# Fitting a minibinder to the gamma subunit of 2-oxoacid:ferredoxin oxidoreductase

The surface covered here spans a helix, a neighboring strand and nearby loops on the gamma subunit of 2-oxoacid:ferredoxin oxidoreductase from Candidatus Ratteibacteria. A 94-residue minibinder meets it with its third and fourth helices. Every structure and outcome here is computed, and none is measured.

Target: MKSITSKIIIGGVGGQGVLTLGKLLAYAGMGEKREVSCLPSYGAEMRGGYAFCTLIISTEEIFSPVVSQADIGIFMDRSSLEKFKERIEKNGTILINSSLIKDKFPHRNLKVMRIPATKLAEKIGDVRVANIIMAGALLKILQLQKKKFLSSESLKEALKEVLPAKPELINLNKKAIEEGEKISFSL

Starting binder: MSKSEKLVEKYKKKLQKLIEKVNDGSEKDFEKVLKKIIKLAEKEDAKFAKKMMSLLTAANAKILMKNDKAYEKMQGLFKDAFMKLEELLKEKSQ

Here is the predicted structure of the unmutated complex.
């Protein structure tokens, strides 16, 4: 089996949505029997309202949780994109919440995937699931990259690990994952 | 199994037990184990230090998943341990 690793930076504001997304992806990766690392920001790093999480998912043992350069970025807002975009490797992929990041940024030969996550979350019924829509979009991107780290099933099963045990909340977030999976990306 | 591999397995089990019962009062228990791991990594070869880095990386992720409050209290301990292990690995590779 070929060794495959993805290093992911997730950025946003308000910490809770970013950490929840990082934990969801980590739990889903563990559900697929992958090695995972999740290192969220705390303390002084949270000053200025930023939240970020670095995630590693791998078929092999993870040597260090430290991510200096990531191959995938997920950015919920403009300020986190601007703060962390230089930590995305050349020819890396970024997924941006196009509801909040309106500008077009062909920068450093990055592959930019635009997800109207906040607008889709509003249509589903709760803007707070915008982060979970991004998880579904990430699944689609990983499938296109032929990286079998996650599945729709592992993401959905992981929801109960990061959300309160309320059926209506779980079902809402399952819809959010599905909406992210349906997003059609232009080449 | 070599003595180094037996040490790795010993601390893997110690970490698993601590994680199973992790709470926001667990900081001192993890500190004691981390200090012992660092002392051993100073004496052992790079292969041991790499294995310890990997075990701590997995433990850190599991603690975060099981108990946010405990993780917040211990993040400094784990970050310090990662930094020390990285420094040791750089020294051992020269």

Each trial mutates the running best binder and is compared with it.

## Helix 4 and the target's Tyr42

Problem 1: Binder Tyr71 rests on the target's Pro40 and Tyr42. What does Tyr71Ile do?

Solution: Predicted binding is reduced, and no reliable pose emerges. Isoleucine probably cannot cover the surface that the aromatic ring does. The starting design stays.

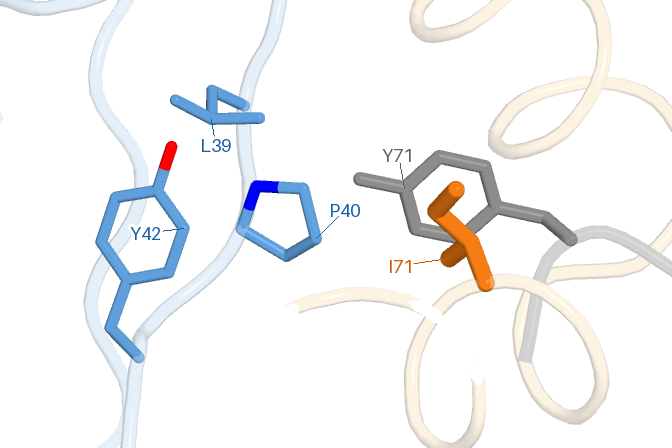
Tyr71Ile near target Leu39, Pro40 and Tyr42, with the old side chain gray, the new one orange and target residues blue. The close-ups each come from a single predicted structure, whose polar contacts are dashed; the discussion ignores those that don't recur across predictions.

Problem 2: Besides Tyr71, the binder's Glu72 touches target Tyr42, and its Leu89 grazes target Phe63. How do Tyr71Arg, Glu72Pro and Leu89Phe fare together?

Solution: The variant scores below the start, docks uncertainly and is dropped. Losing the ring or putting proline in a helix could each be responsible.

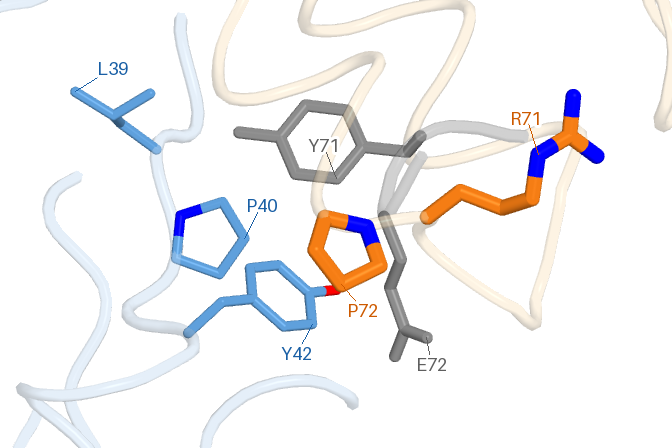
Tyr71Arg and Glu72Pro, overlaid on the earlier pose, near target Leu39, Pro40 and Tyr42.

Problem 3: What if Glu72Gln alone removes the binder's charge against target Tyr42?

Solution: Predicted binding is improved, making this the running best. Gln72 holds no steady contact and binder Tyr71 leaves Tyr42, but binder Lys79 reaches Tyr42 and hydrogen-bonds to the target's Pro40 backbone. Binder Ala61 also meets target Val36, so the benefit may be indirect.

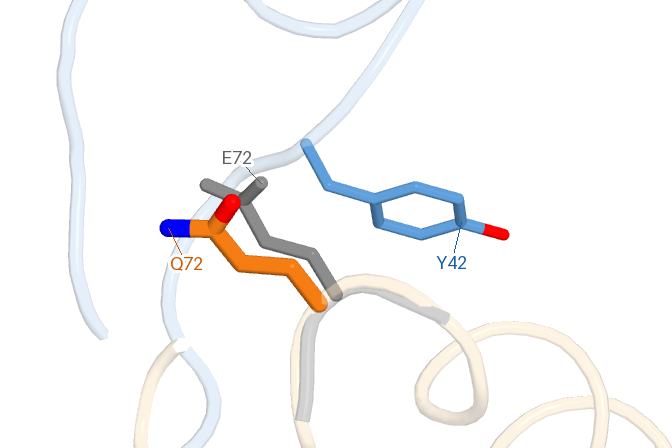
Glu72Gln beside target Tyr42.

## The target's Phe63 loop and the binder behind it

Problem 4: In the binder, Met53 lies on target Phe63 and Ser64, Thr57 on target Ile62 and Pro65, and Gln75 on target Tyr42. What follows from Met53Leu, Thr57Ile and Gln75Lys?

Solution: A large predicted gain carries all three forward. Ile57 spreads across target Ser37 and the loop from Ile62 to Pro65, while Leu53 keeps Phe63 and Lys75 finds no stable partner. Fuller nonpolar packing is a plausible cause, though no single mutation can take the credit.

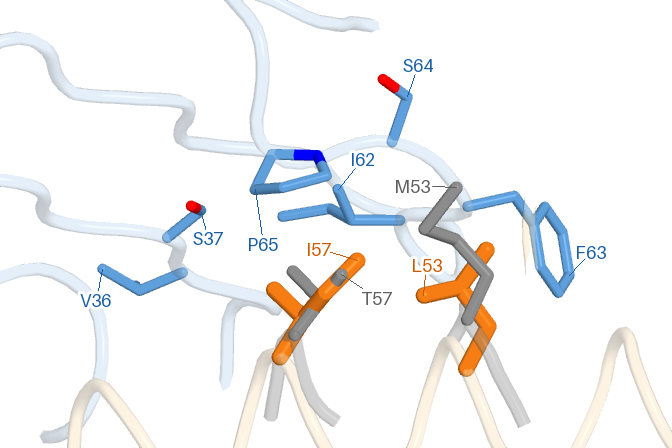
Thr57Ile and Met53Leu beside target Ser37 and the Ile62 to Pro65 loop.

Problem 5: Binder Leu53 touches target Phe63, while binder Lys75 has no lasting contact. What happens with Leu53Phe and Lys75Gly?

Solution: The pair is far inferior by the score and is discarded. Phe53 adds contacts with target Ser64 and Pro65, so contacts alone do not explain the loss. The ring may crowd the loop, or glycine may loosen helix 4.

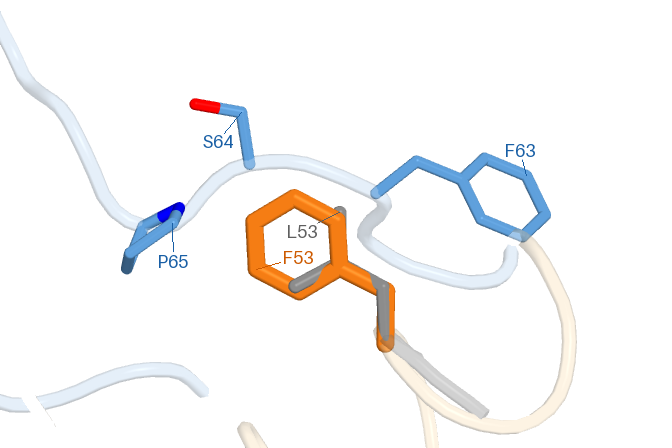
Leu53Phe beside target Phe63, Ser64 and Pro65.

Problem 6: Binder Leu40, in helix 2, has no steady hold on the target. Does Leu40Asp matter?

Solution: Predicted binding is essentially unchanged, and leucine stays. Asp40 also sits away from the target, which likely explains the indifference.

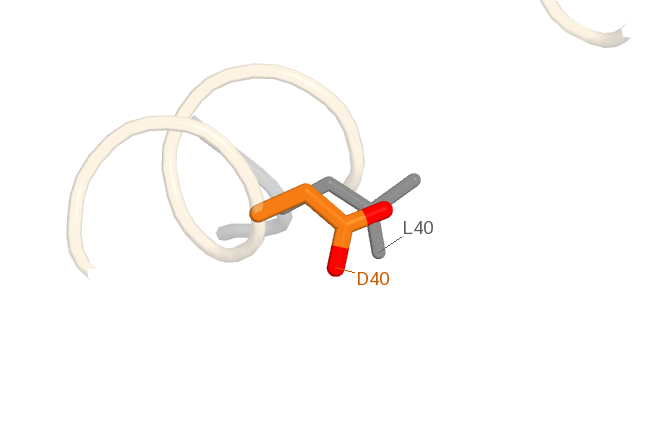
Leu40Asp, with no target residue close enough to draw.

Problem 7: Binder Ser54 hydrogen-bonds to target Glu61 and lies against Phe63. What is the effect of Ser54Ile?

Solution: It is predicted to diminish binding sharply, and the complex has no dependable pose. Isoleucine lacks the hydroxyl and is probably too bulky here, so serine remains.

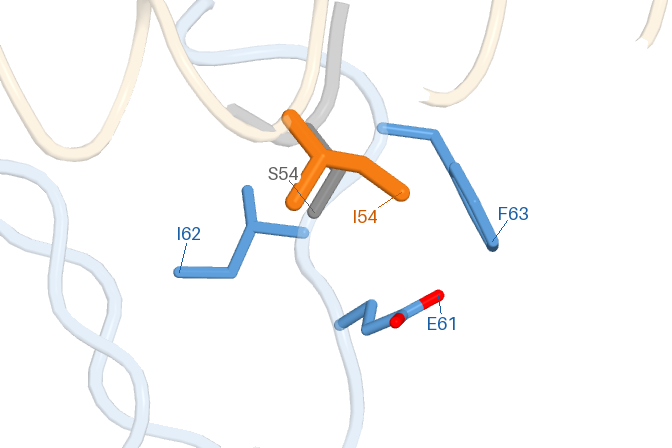
Ser54Ile near target Glu61, Ile62 and Phe63.

Problem 8: Binder Ile57 covers target Ser37 and the loop, and binder Asp68 forms a salt bridge with target Lys23. What about Ile57Val with Asp68Glu?

Solution: The variant scores level with the running best and is not adopted. Val57 gives up only target Pro65, and Glu68 keeps the bridge. Both positions seem to tolerate a change in length that preserves their chemistry.

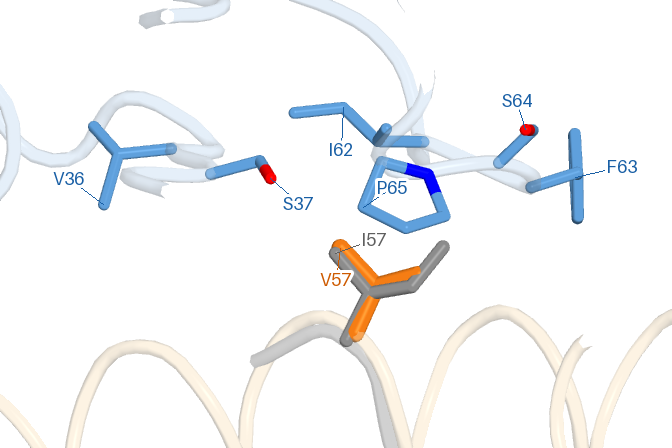
Ile57Val beside target Ser37 and the Ile62 to Pro65 loop.

Problem 9: Binder Lys50 leans on target Phe63, and binder Phe82 on target Pro65. How do Lys50Met and Phe82Met perform?

Solution: They bring a large predicted loss and no trustworthy pose, so neither is kept. Methionine may be a poor substitute for a ring against proline, but the lysine's removal could matter as much.

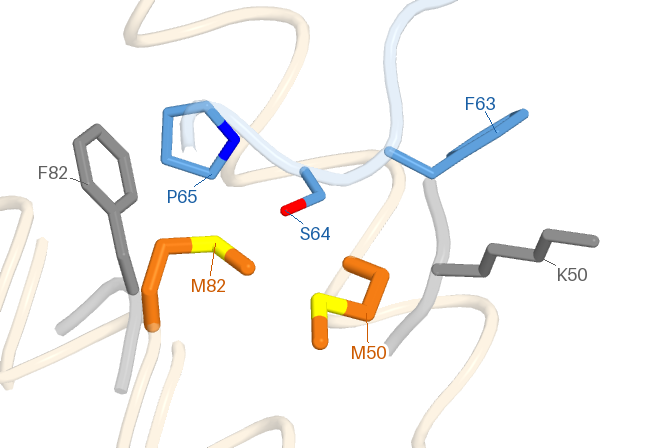
Phe82Met and Lys50Met, overlaid on the earlier pose, near target Phe63, Ser64 and Pro65.

## The target's helix and strand

Problem 10: Binder Met65 nestles among target Lys23, Ala26, Tyr27, Met30 and Cys38. What does Met65Lys do there?

Solution: Predicted binding is greatly reduced, and methionine stays. Lys65 retains Tyr27 and reaches target Glu161, but leaves the rest of the patch. This largely nonpolar site probably disfavors a charge.

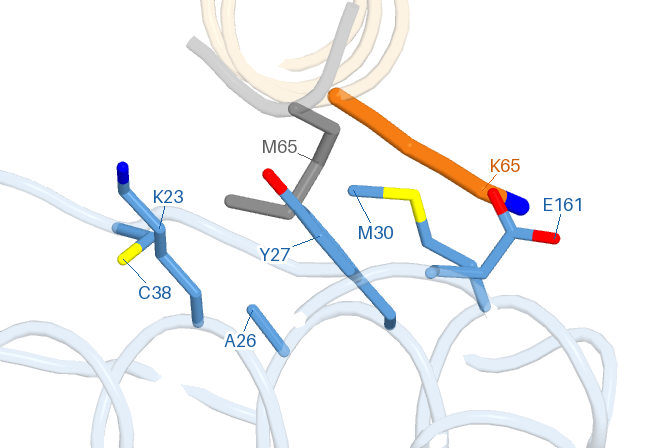
Met65Lys near target Lys23, Ala26, Tyr27, Met30, Cys38 and Glu161.

Problem 11: In the running best, neither Ala49 nor Lys79 steadily touches the target. What comes of Ala49Val and Lys79Met?

Solution: The pair is predicted to boost binding and becomes the running best. Met79 settles on target Leu39, binder Tyr71 regains target Tyr42, and binder Glu86 packs against target Ser64. Val49 makes no steady contact, so the methionine-leucine pairing is the likelier cause, although it is not tested alone.

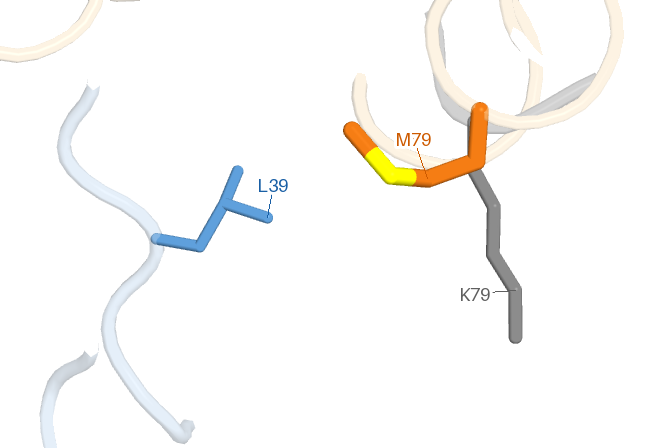
Lys79Met beside target Leu39.

Problem 12: Binder Gln72 now rests against target Tyr42. Does Gln72Met change anything?

Solution: Predicted binding holds about steady, and glutamine is retained. Met72 touches the same tyrosine, suggesting that either uncharged side chain serves.

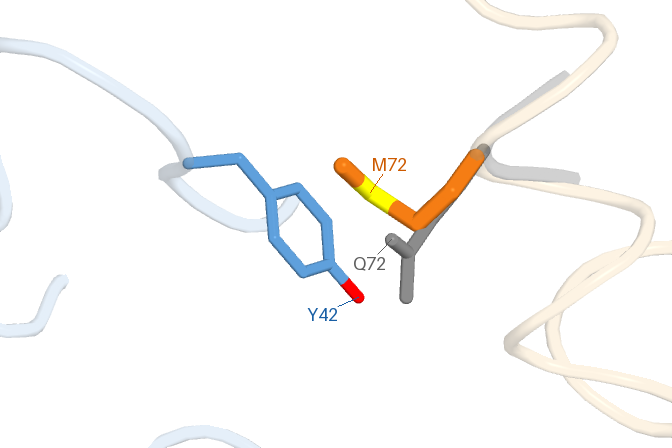
Gln72Met beside target Tyr42.

## Along binder helices 3 and 4

Problem 13: Binder Ile57 still spans target Ser37 and Ile62 to Pro65. How does Ile57Lys compare?

Solution: It scores far below the running best, cannot be placed reliably and is dropped. A long, charged side chain likely fits poorly where compact isoleucine and valine sit comfortably.

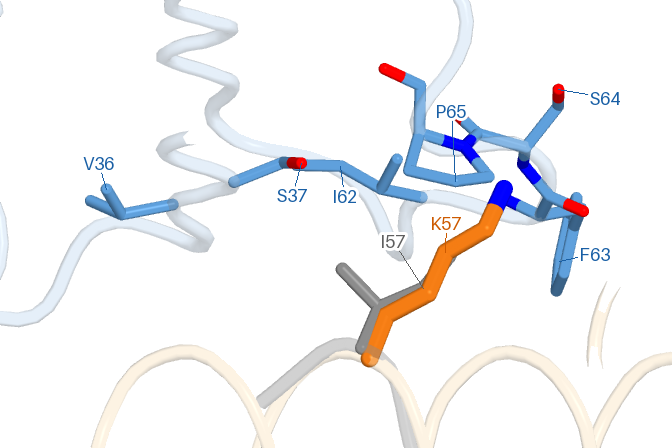
Ile57Lys, overlaid on the earlier pose, near target Ser37 and the Ile62 to Pro65 loop.

Problem 14: Binder Lys50 contacts target Phe63, and binder Met79 contacts target Leu39. What results from Lys50Val and Met79Thr?

Solution: The predicted loss is large and the pose uncertain, so the running best stands. These shorter, branched side chains may fall short of their partners, and both suit helices less well.

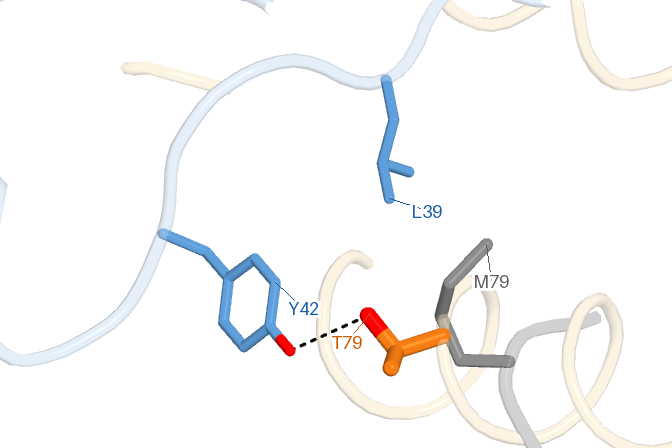
Met79Thr near target Leu39 and Tyr42.

Problem 15: Binder Leu53 sits on target Phe63, and binder Tyr71 on target Pro40 and Tyr42. What if Leu53Phe comes with Tyr71Met?

Solution: This variant is much inferior by the score and is set aside. Phe53 again extends to target Ser64 and Pro65, while Met71 only brushes Tyr42. Hydrogen bonds from binder Ser54 to target Glu61 and from binder Glu86 to target Ser64 disappear. Crowding at the loop and thinner packing on Tyr42 may both contribute.

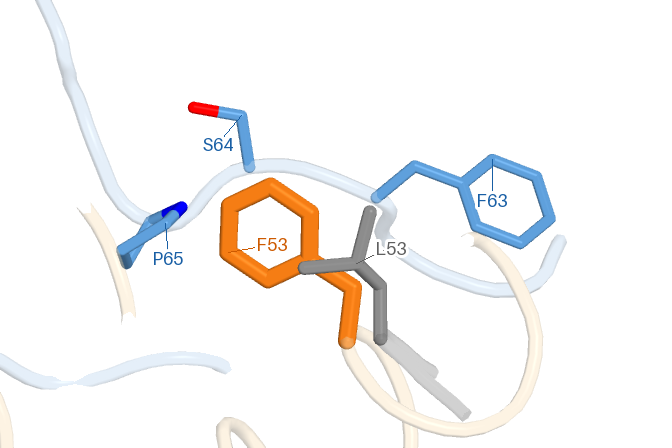
Leu53Phe against target Phe63, Ser64 and Pro65.

Problem 16: Binder Glu86 hydrogen-bonds to target Ser64, while Tyr71 covers target Pro40 and Tyr42. How do Tyr71Asp and Glu86Tyr fare?

Solution: Predicted binding is strongly reduced, with no convincing pose, and both are dropped. The lost ring at position 71 is a suspect again, though tyrosine at 86 may also disrupt the Ser64 contact.

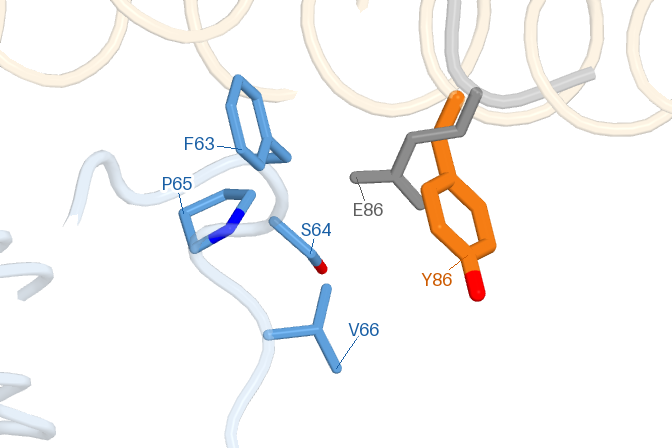
Glu86Tyr near target Phe63, Ser64, Pro65 and Val66.

## The whole interface

The overall best comes from trial 11 and carries Ala49Val, Met53Leu, Thr57Ile, Glu72Gln, Gln75Lys and Lys79Met. It scores far above the start, with a confidently predicted interface in which binder Lys75 hydrogen-bonds to the target's Pro40 backbone.

Final binder: MSKSEKLVEKYKKKLQKLIEKVNDGSEKDFEKVLKKIIKLAEKEDAKFVKKMLSLLIAANAKILMKNDKAYQKMKGLFMDAFMKLEELLKEKSQ

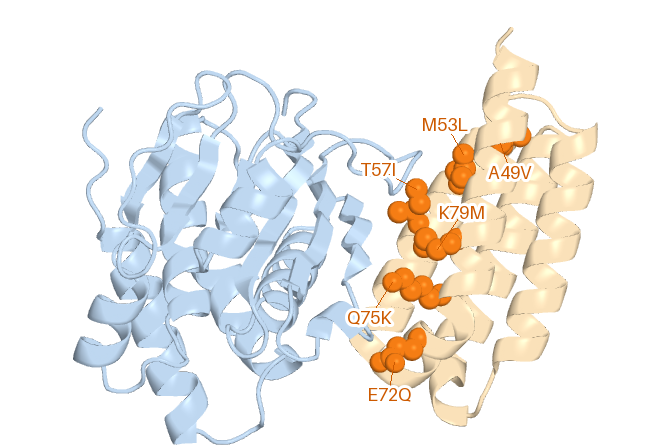
The final complex, with the target pale blue, the binder pale orange and side chains that differ from the start as orange spheres.

At the target's Phe63 loop, the predictions favor a compact nonpolar residue at binder position 57, leucine at 53 and a small hydrogen-bonding serine at 54. Binder Lys50, Phe82 and Glu86 are worth keeping, though they change only alongside other mutations.

Elsewhere, they favor methionine at binder position 65 against the target's helix, an acid at 68 facing target Lys23, tyrosine at 71 over target Pro40 and Tyr42, an uncharged residue at 72, and probably methionine at 79 on target Leu39.

The clearest things to avoid in the binder are lysine at 57 or 65, a bulky nonpolar residue at 54 and loss of the ring at 71. Phenylalanine at 53 is also suspect, since both variants carrying it show large predicted losses despite its wider contact.